Predicted effects of mutations in a nanobody directed at a plasmid stabilization protein

The target is a plasmid stabilization protein from Pseudomonadota. The site lies in its N-terminal portion and consists of a short stretch of strand and an adjoining helical surface, where hydrophobic side chains are interspersed with polar and charged ones. The binder is a nanobody (VHH). All structures and outcomes described here are computed, and none rests on a binding measurement.

Target sequence: MSHIKLSGRARGDIIQLYDFLAQFDLTVADNGNDAIIAGLEYLEAHPHSGAPVEDRPNVRKSIVAFGASGYLIFHKRYDKMDTNLIARIIHQKEWYDARTIGLAEEKIEEIQLN

Starting nanobody sequence: EVQLLESGGGLVQPGGSLRLSCAASGFYFFLYDMSWVRQAPGKGPEWVSGIGSRGGGTYYADSVKGRFTISRDNSKNTLYLQMNSLRAEDTAVYYCARARYSGGRSVDDFDYRGQGTLVTVSS

Co-folded model of the target and the binder:
């Protein structure tokens, strides 16, 4: 059975994403959290899914549908341990804006295997 | 693998109190809503209480409001149920259950449950 491991930064991302939405609407925050869980469970069942990330070997991004834009889950595959490390979970809009101005790679470099 | 291990059940007189615990492992507990479900002898399962993944919302069946308090400690991966003013009709096996999604309150909304802990309220 494939394993999912949350990096410390990804755990923080999940908390921060929830807390931001919860300030405005707890139901929306709960729906966002449910979407993230569904995305993680999908990756557990389909460990090689997702799209490749340019210039980052073994890093993929998976889209989580939620609202108009949703989230991206960034994950790194470790085949020998049958594990996907979840490096970051980011608003889709934030990723593309950061990529446009050259900041996207900085977010990826915080990935570490625990 | 997901494991949920309930404890704290026992025999208690009407009006008494018990505190149930559920130790969770094999998943990221902080992500999931959790509930207590009970099943009395010869009856179907009944949802008792639920709590949001970050502890924000607590919910109770009408039959237990004001008497039972659900809580969780995400640092210890543990779910709790404080049961006060117990009545004979509270006699049941109590199960800790993990919700498939936020706000689940039906038996079909839970994907895992533990082995249960027996609570008997009798003179």

Residues are numbered sequentially along each chain, not by an antibody scheme. Mutations are always in the binder, and target residues are identified as such. Each candidate is built from, and compared with, the working design, meaning the best design up to that point.

1. Leu31 in CDR1 is mutated to Val. The leucine rests against target Ile14 and Ile37, and its backbone forms a hydrogen bond with target Asn33. Once the mutation is made, the predicted interaction is severely undermined, and the starting sequence remains the working design. The candidate cannot be placed reliably on the target. Valine is shorter and branches nearer the backbone, so it may fail to span the two isoleucines.

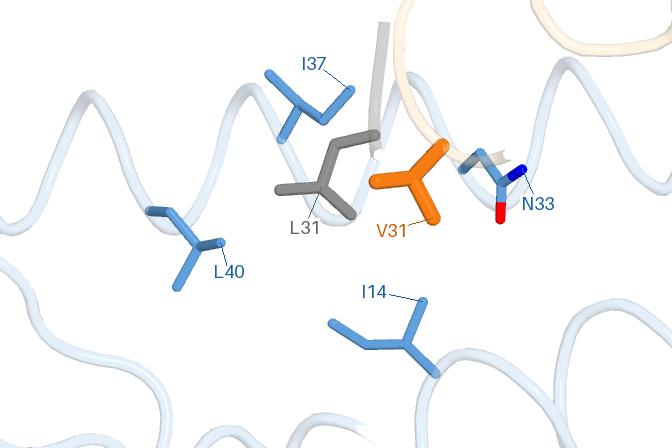
Leu31 to Val, with the old side chain in gray, the new one in orange, and target Ile14, Asn33, Ile37 and Leu40 in blue. Only one of the repeated predictions is pictured each time, with dashes for its possible hydrogen bonds; the description keeps to bonds found in a majority of the models.

2. Tyr32 in CDR1, which lies against target Ile37 and hydrogen-bonds to target Glu41, is mutated to Leu. This mutant is classified by prediction as strongly affinity-reducing, and Tyr32 stays. No dependable bound structure emerges. Leucine is hydrophobic but has neither the broad ring nor the hydroxyl, and either loss could be responsible.

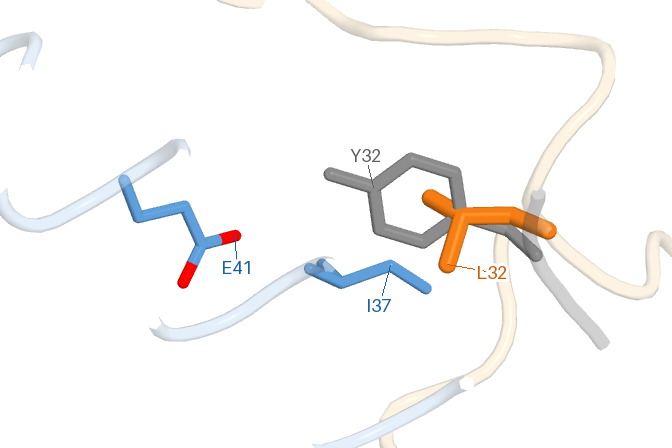
Tyr32 to Leu, beside target Ile37 and Glu41.

3. Two CDR3 mutations are combined, Arg100 to Lys and Phe110 to Leu. Neither original residue makes persistent contact with the target. The variant is predicted to associate more readily than the working design and replaces it, carrying both mutations forward. Lys100 and Leu110 also lack persistent target contacts, so the contacts do not explain the gain. An effect on loop conformation is possible, and neither mutation can be credited alone.

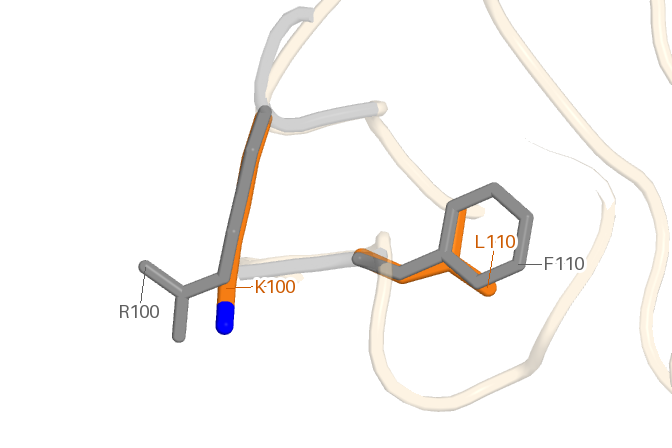
Arg100 to Lys and Phe110 to Leu, with no target residue near enough to be drawn.

4. Arg54 in CDR2 is mutated to Ile. The arginine lies along target Tyr18 and hydrogen-bonds to target Asn33. The modelled grip of this variant loosens greatly, and Arg54 is retained. The candidate has no well-defined position on the target. A short, branched hydrocarbon cannot supply a side-chain hydrogen bond and probably fits less well against the tyrosine ring.

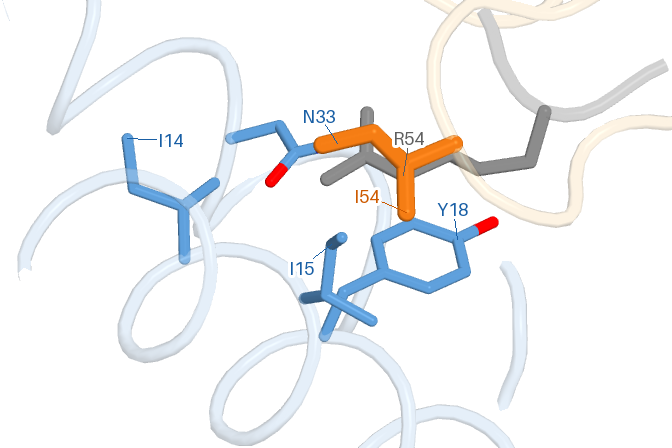
Arg54 to Ile, with target Ile14, Ile15, Tyr18 and Asn33.

5. Leu31, the CDR1 residue in contact with target Ile14, Ile37 and Asn33, is mutated to Phe. The computed verdict is a large loss, and the working design is unchanged. The complex is too uncertain for new contacts to be assigned. Since both the smaller valine and the larger phenylalanine fare badly, this hydrophobic patch appears to select for leucine's size and shape.

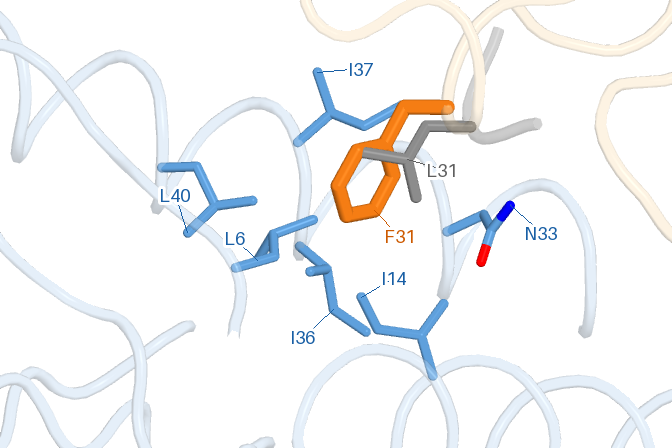
Leu31 to Phe, among target Leu6, Ile14, Asn33, Ile36, Ile37 and Leu40.

6. Gly56 in CDR2, which has no lasting contact with the target, is mutated to Tyr. With this mutation in place, the predicted interaction is strengthened, and the candidate becomes the working design. Tyr56 sits against target Tyr18, Ala22 and Leu26 and forms a hydrogen bond with target Asp19. The likely benefit is a larger interface, with the ring covering nonpolar surface while the hydroxyl meets a neighboring acidic residue.

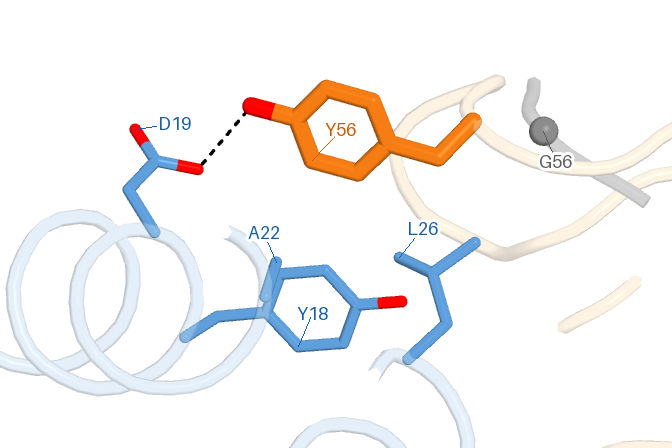
Gly56 to Tyr, with target Tyr18, Asp19, Ala22 and Leu26.

7. Tyr28 to Thr in CDR1 is paired with Ser102 to Trp in CDR3. Tyr28 leans on Leu6 of the target strand and hydrogen-bonds to its backbone. Ser102 contacts target Asp30 and hydrogen-bonds to target Asp34 through both backbone and side chain. The double mutant falls in the class predicted to reduce affinity sharply, and neither mutation is kept. No credible binding arrangement is obtained. Threonine may be too short to reach the strand and tryptophan too bulky for the serine's place, but the two effects cannot be separated.

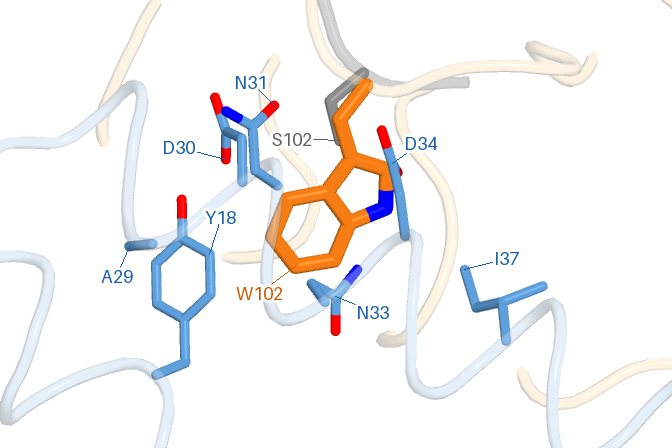
Ser102 to Trp, with the variant superimposed on the earlier design's pose, near target Asp30, Asn31, Asn33, Asp34 and Ile37.

8. Tyr28, which engages target Leu6 through packing and a hydrogen bond to its backbone, is mutated to Ser. The variant is expected to associate far less readily than the working design and is set aside. Its placement on the target is unresolved. This single mutation points to a need for the tyrosine side chain, presumably because serine, despite its hydroxyl, has neither the reach nor the packing surface.

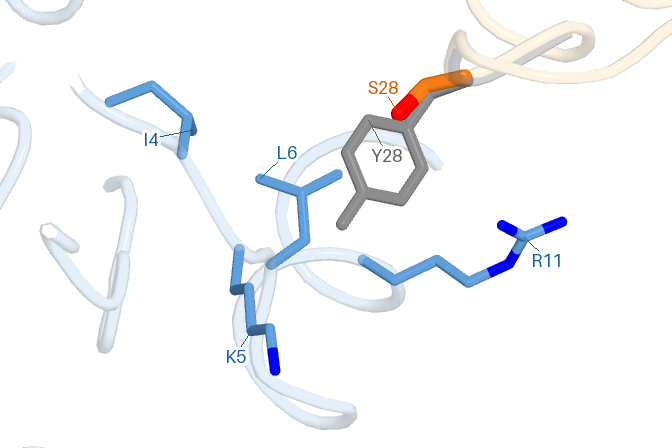
Tyr28 to Ser, overlaid on the earlier design's pose, with target Ile4, Lys5, Leu6 and Arg11.

9. Tyr28 to Phe and Phe30 to Arg are made together in CDR1. In the working design, Tyr28 contacts target Leu6, and Phe30 nestles among target Leu6, Arg11, Ile14 and Ile15. The predicted hold on the target slackens markedly, so both original residues stay. The prediction does not settle on a complex. Phe28 lacks the hydroxyl for bonding to the strand, while Arg30 would bring a positive charge into a largely nonpolar patch beside target Arg11. Either mutation, or both, could account for the loss.

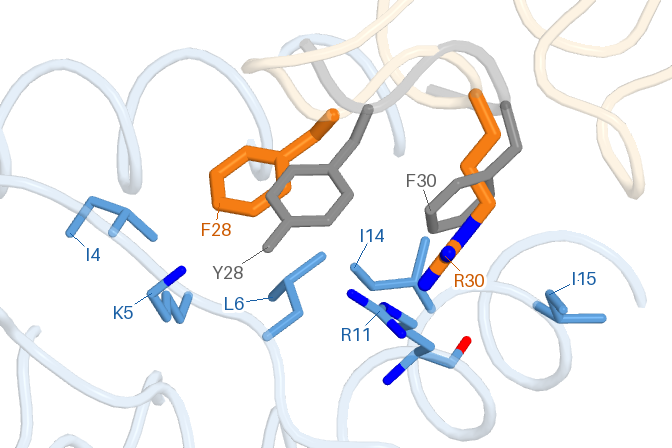
Tyr28 to Phe and Phe30 to Arg, with target Ile4, Lys5, Leu6, Arg11, Ile14 and Ile15.

10. Tyr101 in CDR3, which only grazes target Asp34, is mutated to Gly. The computed verdict is neutral, and the working design keeps Tyr101. Gly101 makes similarly marginal contact with target Asp34. Removing the whole ring changes little, which suggests that this side chain contributes little to the interface.

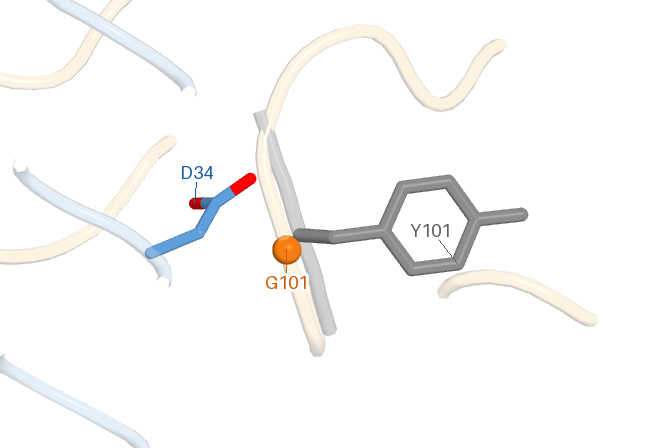
Tyr101 to Gly, beside target Asp34.

11. Tyr28 to Leu is combined with the reversion of Tyr56 to Gly. Tyr28 contacts target Leu6 and bonds to its backbone, whereas Tyr56 covers target Tyr18, Ala22 and Leu26 and bonds to target Asp19. Once both mutations are made, the modelled interaction is greatly weakened, and neither is adopted. Leu28 still touches target Leu6 but makes no hydrogen bond, and Gly56 merely brushes target Tyr18. Elsewhere, binder Phe30 loses contact with target Ile15, while binder Tyr32 regains a hydrogen bond to target Glu41 that the working design lacks. Candidate 6 suggests that removing Tyr56 explains some of the loss, but the share due to Leu28 is unknown.

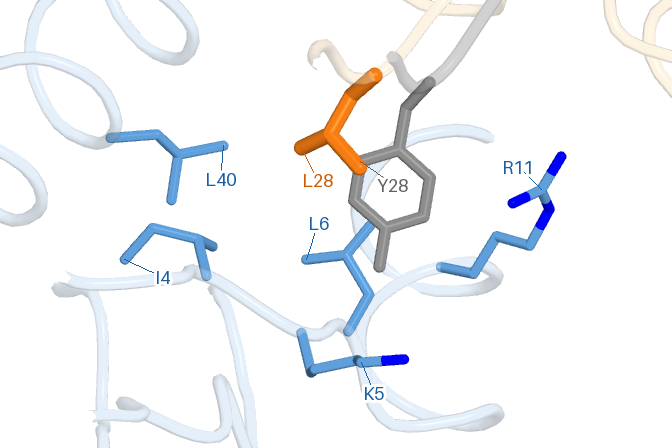
Tyr28 to Leu, with target Ile4, Lys5, Leu6, Arg11 and Leu40.

12. Ser53 in CDR2, in light contact with target Tyr18 and Asn33, is mutated to Asp. The predicted classification is strongly affinity-reducing, and Ser53 remains. There is no trustworthy bound model, and the serine's slight contacts do not explain so large an effect. One possibility is that a larger, charged group is poorly accommodated close to an already acidic target surface.

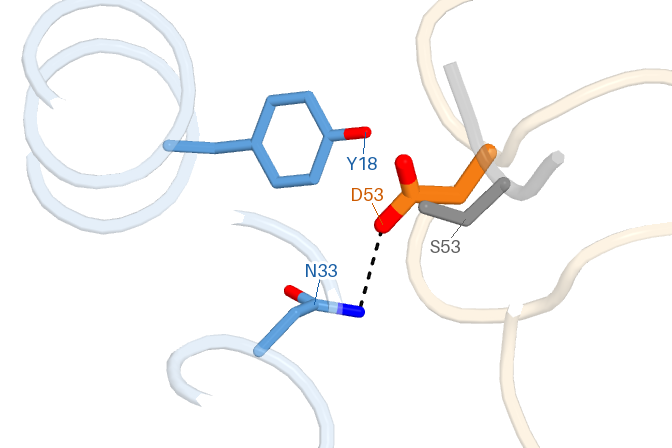
Ser53 to Asp, with target Tyr18 and Asn33.

13. Arg54 is mutated to Thr. In the current working design, this CDR2 arginine lies against target Tyr18 and hydrogen-bonds to both target Asn33 and the backbone of target Ile14. The variant is predicted to associate much less readily and is not carried forward. Its binding geometry is indeterminate. Threonine can form hydrogen bonds, but it is probably too short to bridge these partners.

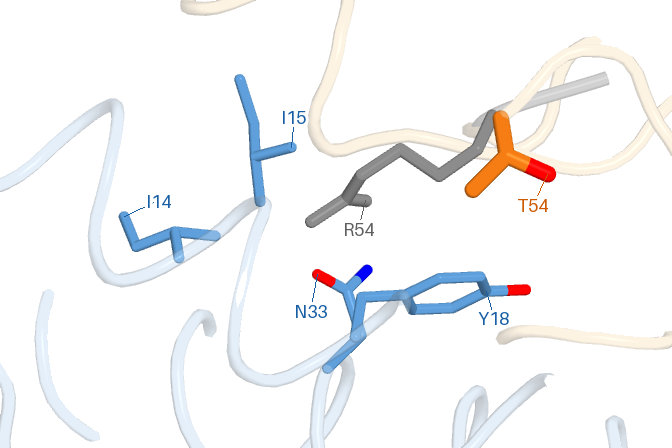
Arg54 to Thr, superimposed on the earlier design's pose, with target Ile14, Ile15, Tyr18 and Asn33.

14. Ser102 in CDR3, which touches target Asp30 and bonds to target Asp34 through backbone and side chain, is mutated to His. The computed grip loosens, and Ser102 is kept. His102 lies against target Asp30, Asn31 and Asp34, hydrogen-bonds to the latter two, and preserves the backbone bond to target Asp34. Binder Tyr56, however, loses contact with target Ala22. The larger side chain may shift the nanobody enough that its added local contacts come at the expense of fit elsewhere.

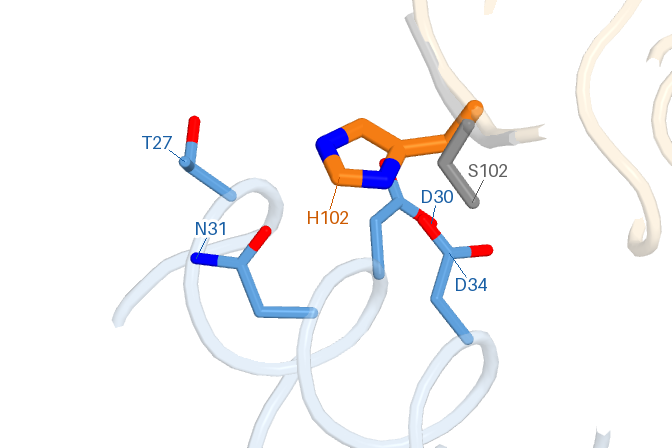
Ser102 to His, with target Thr27, Asp30, Asn31 and Asp34.

15. Ser53 to Asp and Arg54 to Lys are made together in CDR2. Ser53 skims target Tyr18 and Asn33, while Arg54 engages both of these and the backbone of target Ile14. The predicted verdict is a heavy loss, leaving the working design as it is. No new contacts can be assigned with confidence. Asp53 alone is very unfavorable in candidate 12 and may suffice here, so this pair does not establish whether lysine can stand in for arginine.

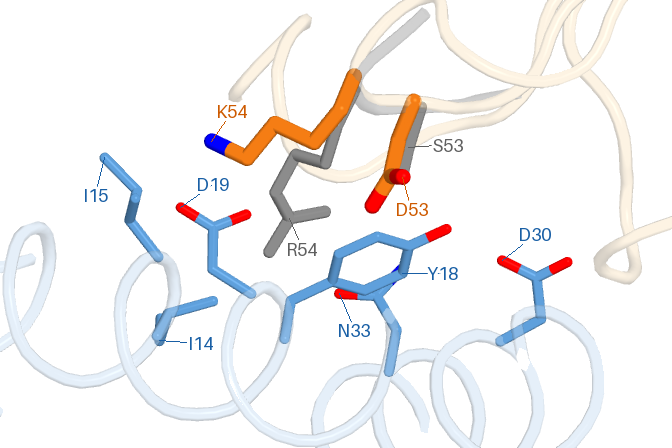
Ser53 to Asp and Arg54 to Lys, overlaid on the earlier design's pose, with target Ile14, Ile15, Tyr18, Asp19, Asp30 and Asn33.

16. Arg54, the CDR2 link to target Ile14, Tyr18 and Asn33, is mutated to Pro. After this mutation, the predicted interaction is badly undermined, and Arg54 is retained. A reliable complex is not obtained. Like isoleucine and threonine, proline lacks arginine's length and guanidinium group, which is the likely common cause. Its ring may also distort the loop backbone.

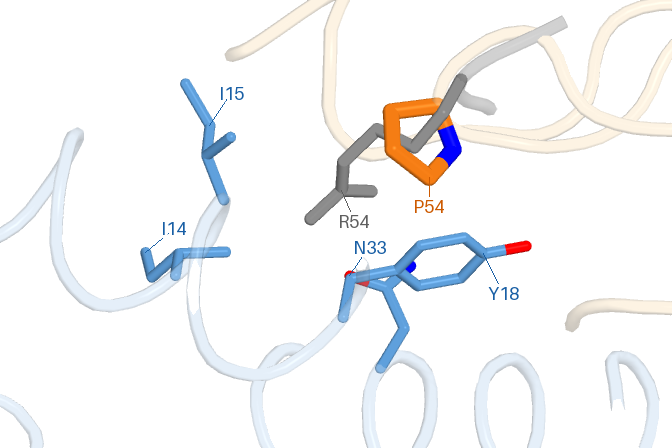
Arg54 to Pro, superimposed on the earlier design's pose, with target Ile14, Ile15, Tyr18 and Asn33.

The best design overall is candidate 6, which carries Gly56 to Tyr, Arg100 to Lys and Phe110 to Leu. It is predicted to bind far better than the starting nanobody, although confidence in its modelled interface is only moderate.

Final nanobody sequence: EVQLLESGGGLVQPGGSLRLSCAASGFYFFLYDMSWVRQAPGKGPEWVSGIGSRGYGTYYADSVKGRFTISRDNSKNTLYLQMNSLRAEDTAVYYCARAKYSGGRSVDDLDYRGQGTLVTVSS

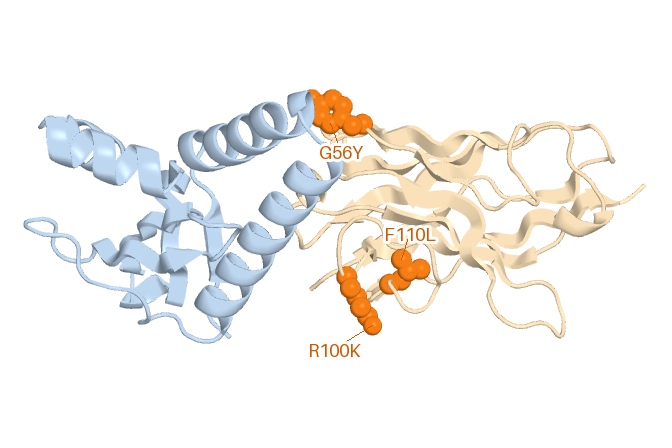
The whole final complex, with the target in pale blue, the binder in pale orange, and the side chains that differ from the start as orange spheres.

Against this target, the predictions favor a CDR1 with closely fitted aromatic and aliphatic side chains. Tyr28 packs against and bonds to the strand at target Leu6, Phe30 covers target Leu6, Arg11, Ile14 and Ile15, Leu31 spans target Ile14 and Ile37, and Tyr32 rests on target Ile37. Polar links to target Glu41 appear less important, since the final design lacks both the starting hydrogen bond from binder Tyr32 and a starting salt bridge from binder Arg98.

In CDR2, the predictions favor a long hydrogen-bond donor, Arg54, to connect target Ile14, Tyr18 and Asn33, and an aromatic residue with a polar tip, Tyr56, to extend the interface over target Tyr18, Asp19, Ala22 and Leu26. In CDR3, they favor the small, polar Ser102 against target Asp30 and Asp34. Lys100 and Leu110 are favored as a pair without steady contact, while the ring of Tyr101 appears dispensable.

The changes to avoid in the binder, according to these predictions, are shortening Tyr28, shrinking or enlarging Leu31, exchanging Tyr32 for leucine, placing aspartate at position 53, replacing Arg54 with a short side chain, and adding bulk at position 102, even when that bulk brings new contacts.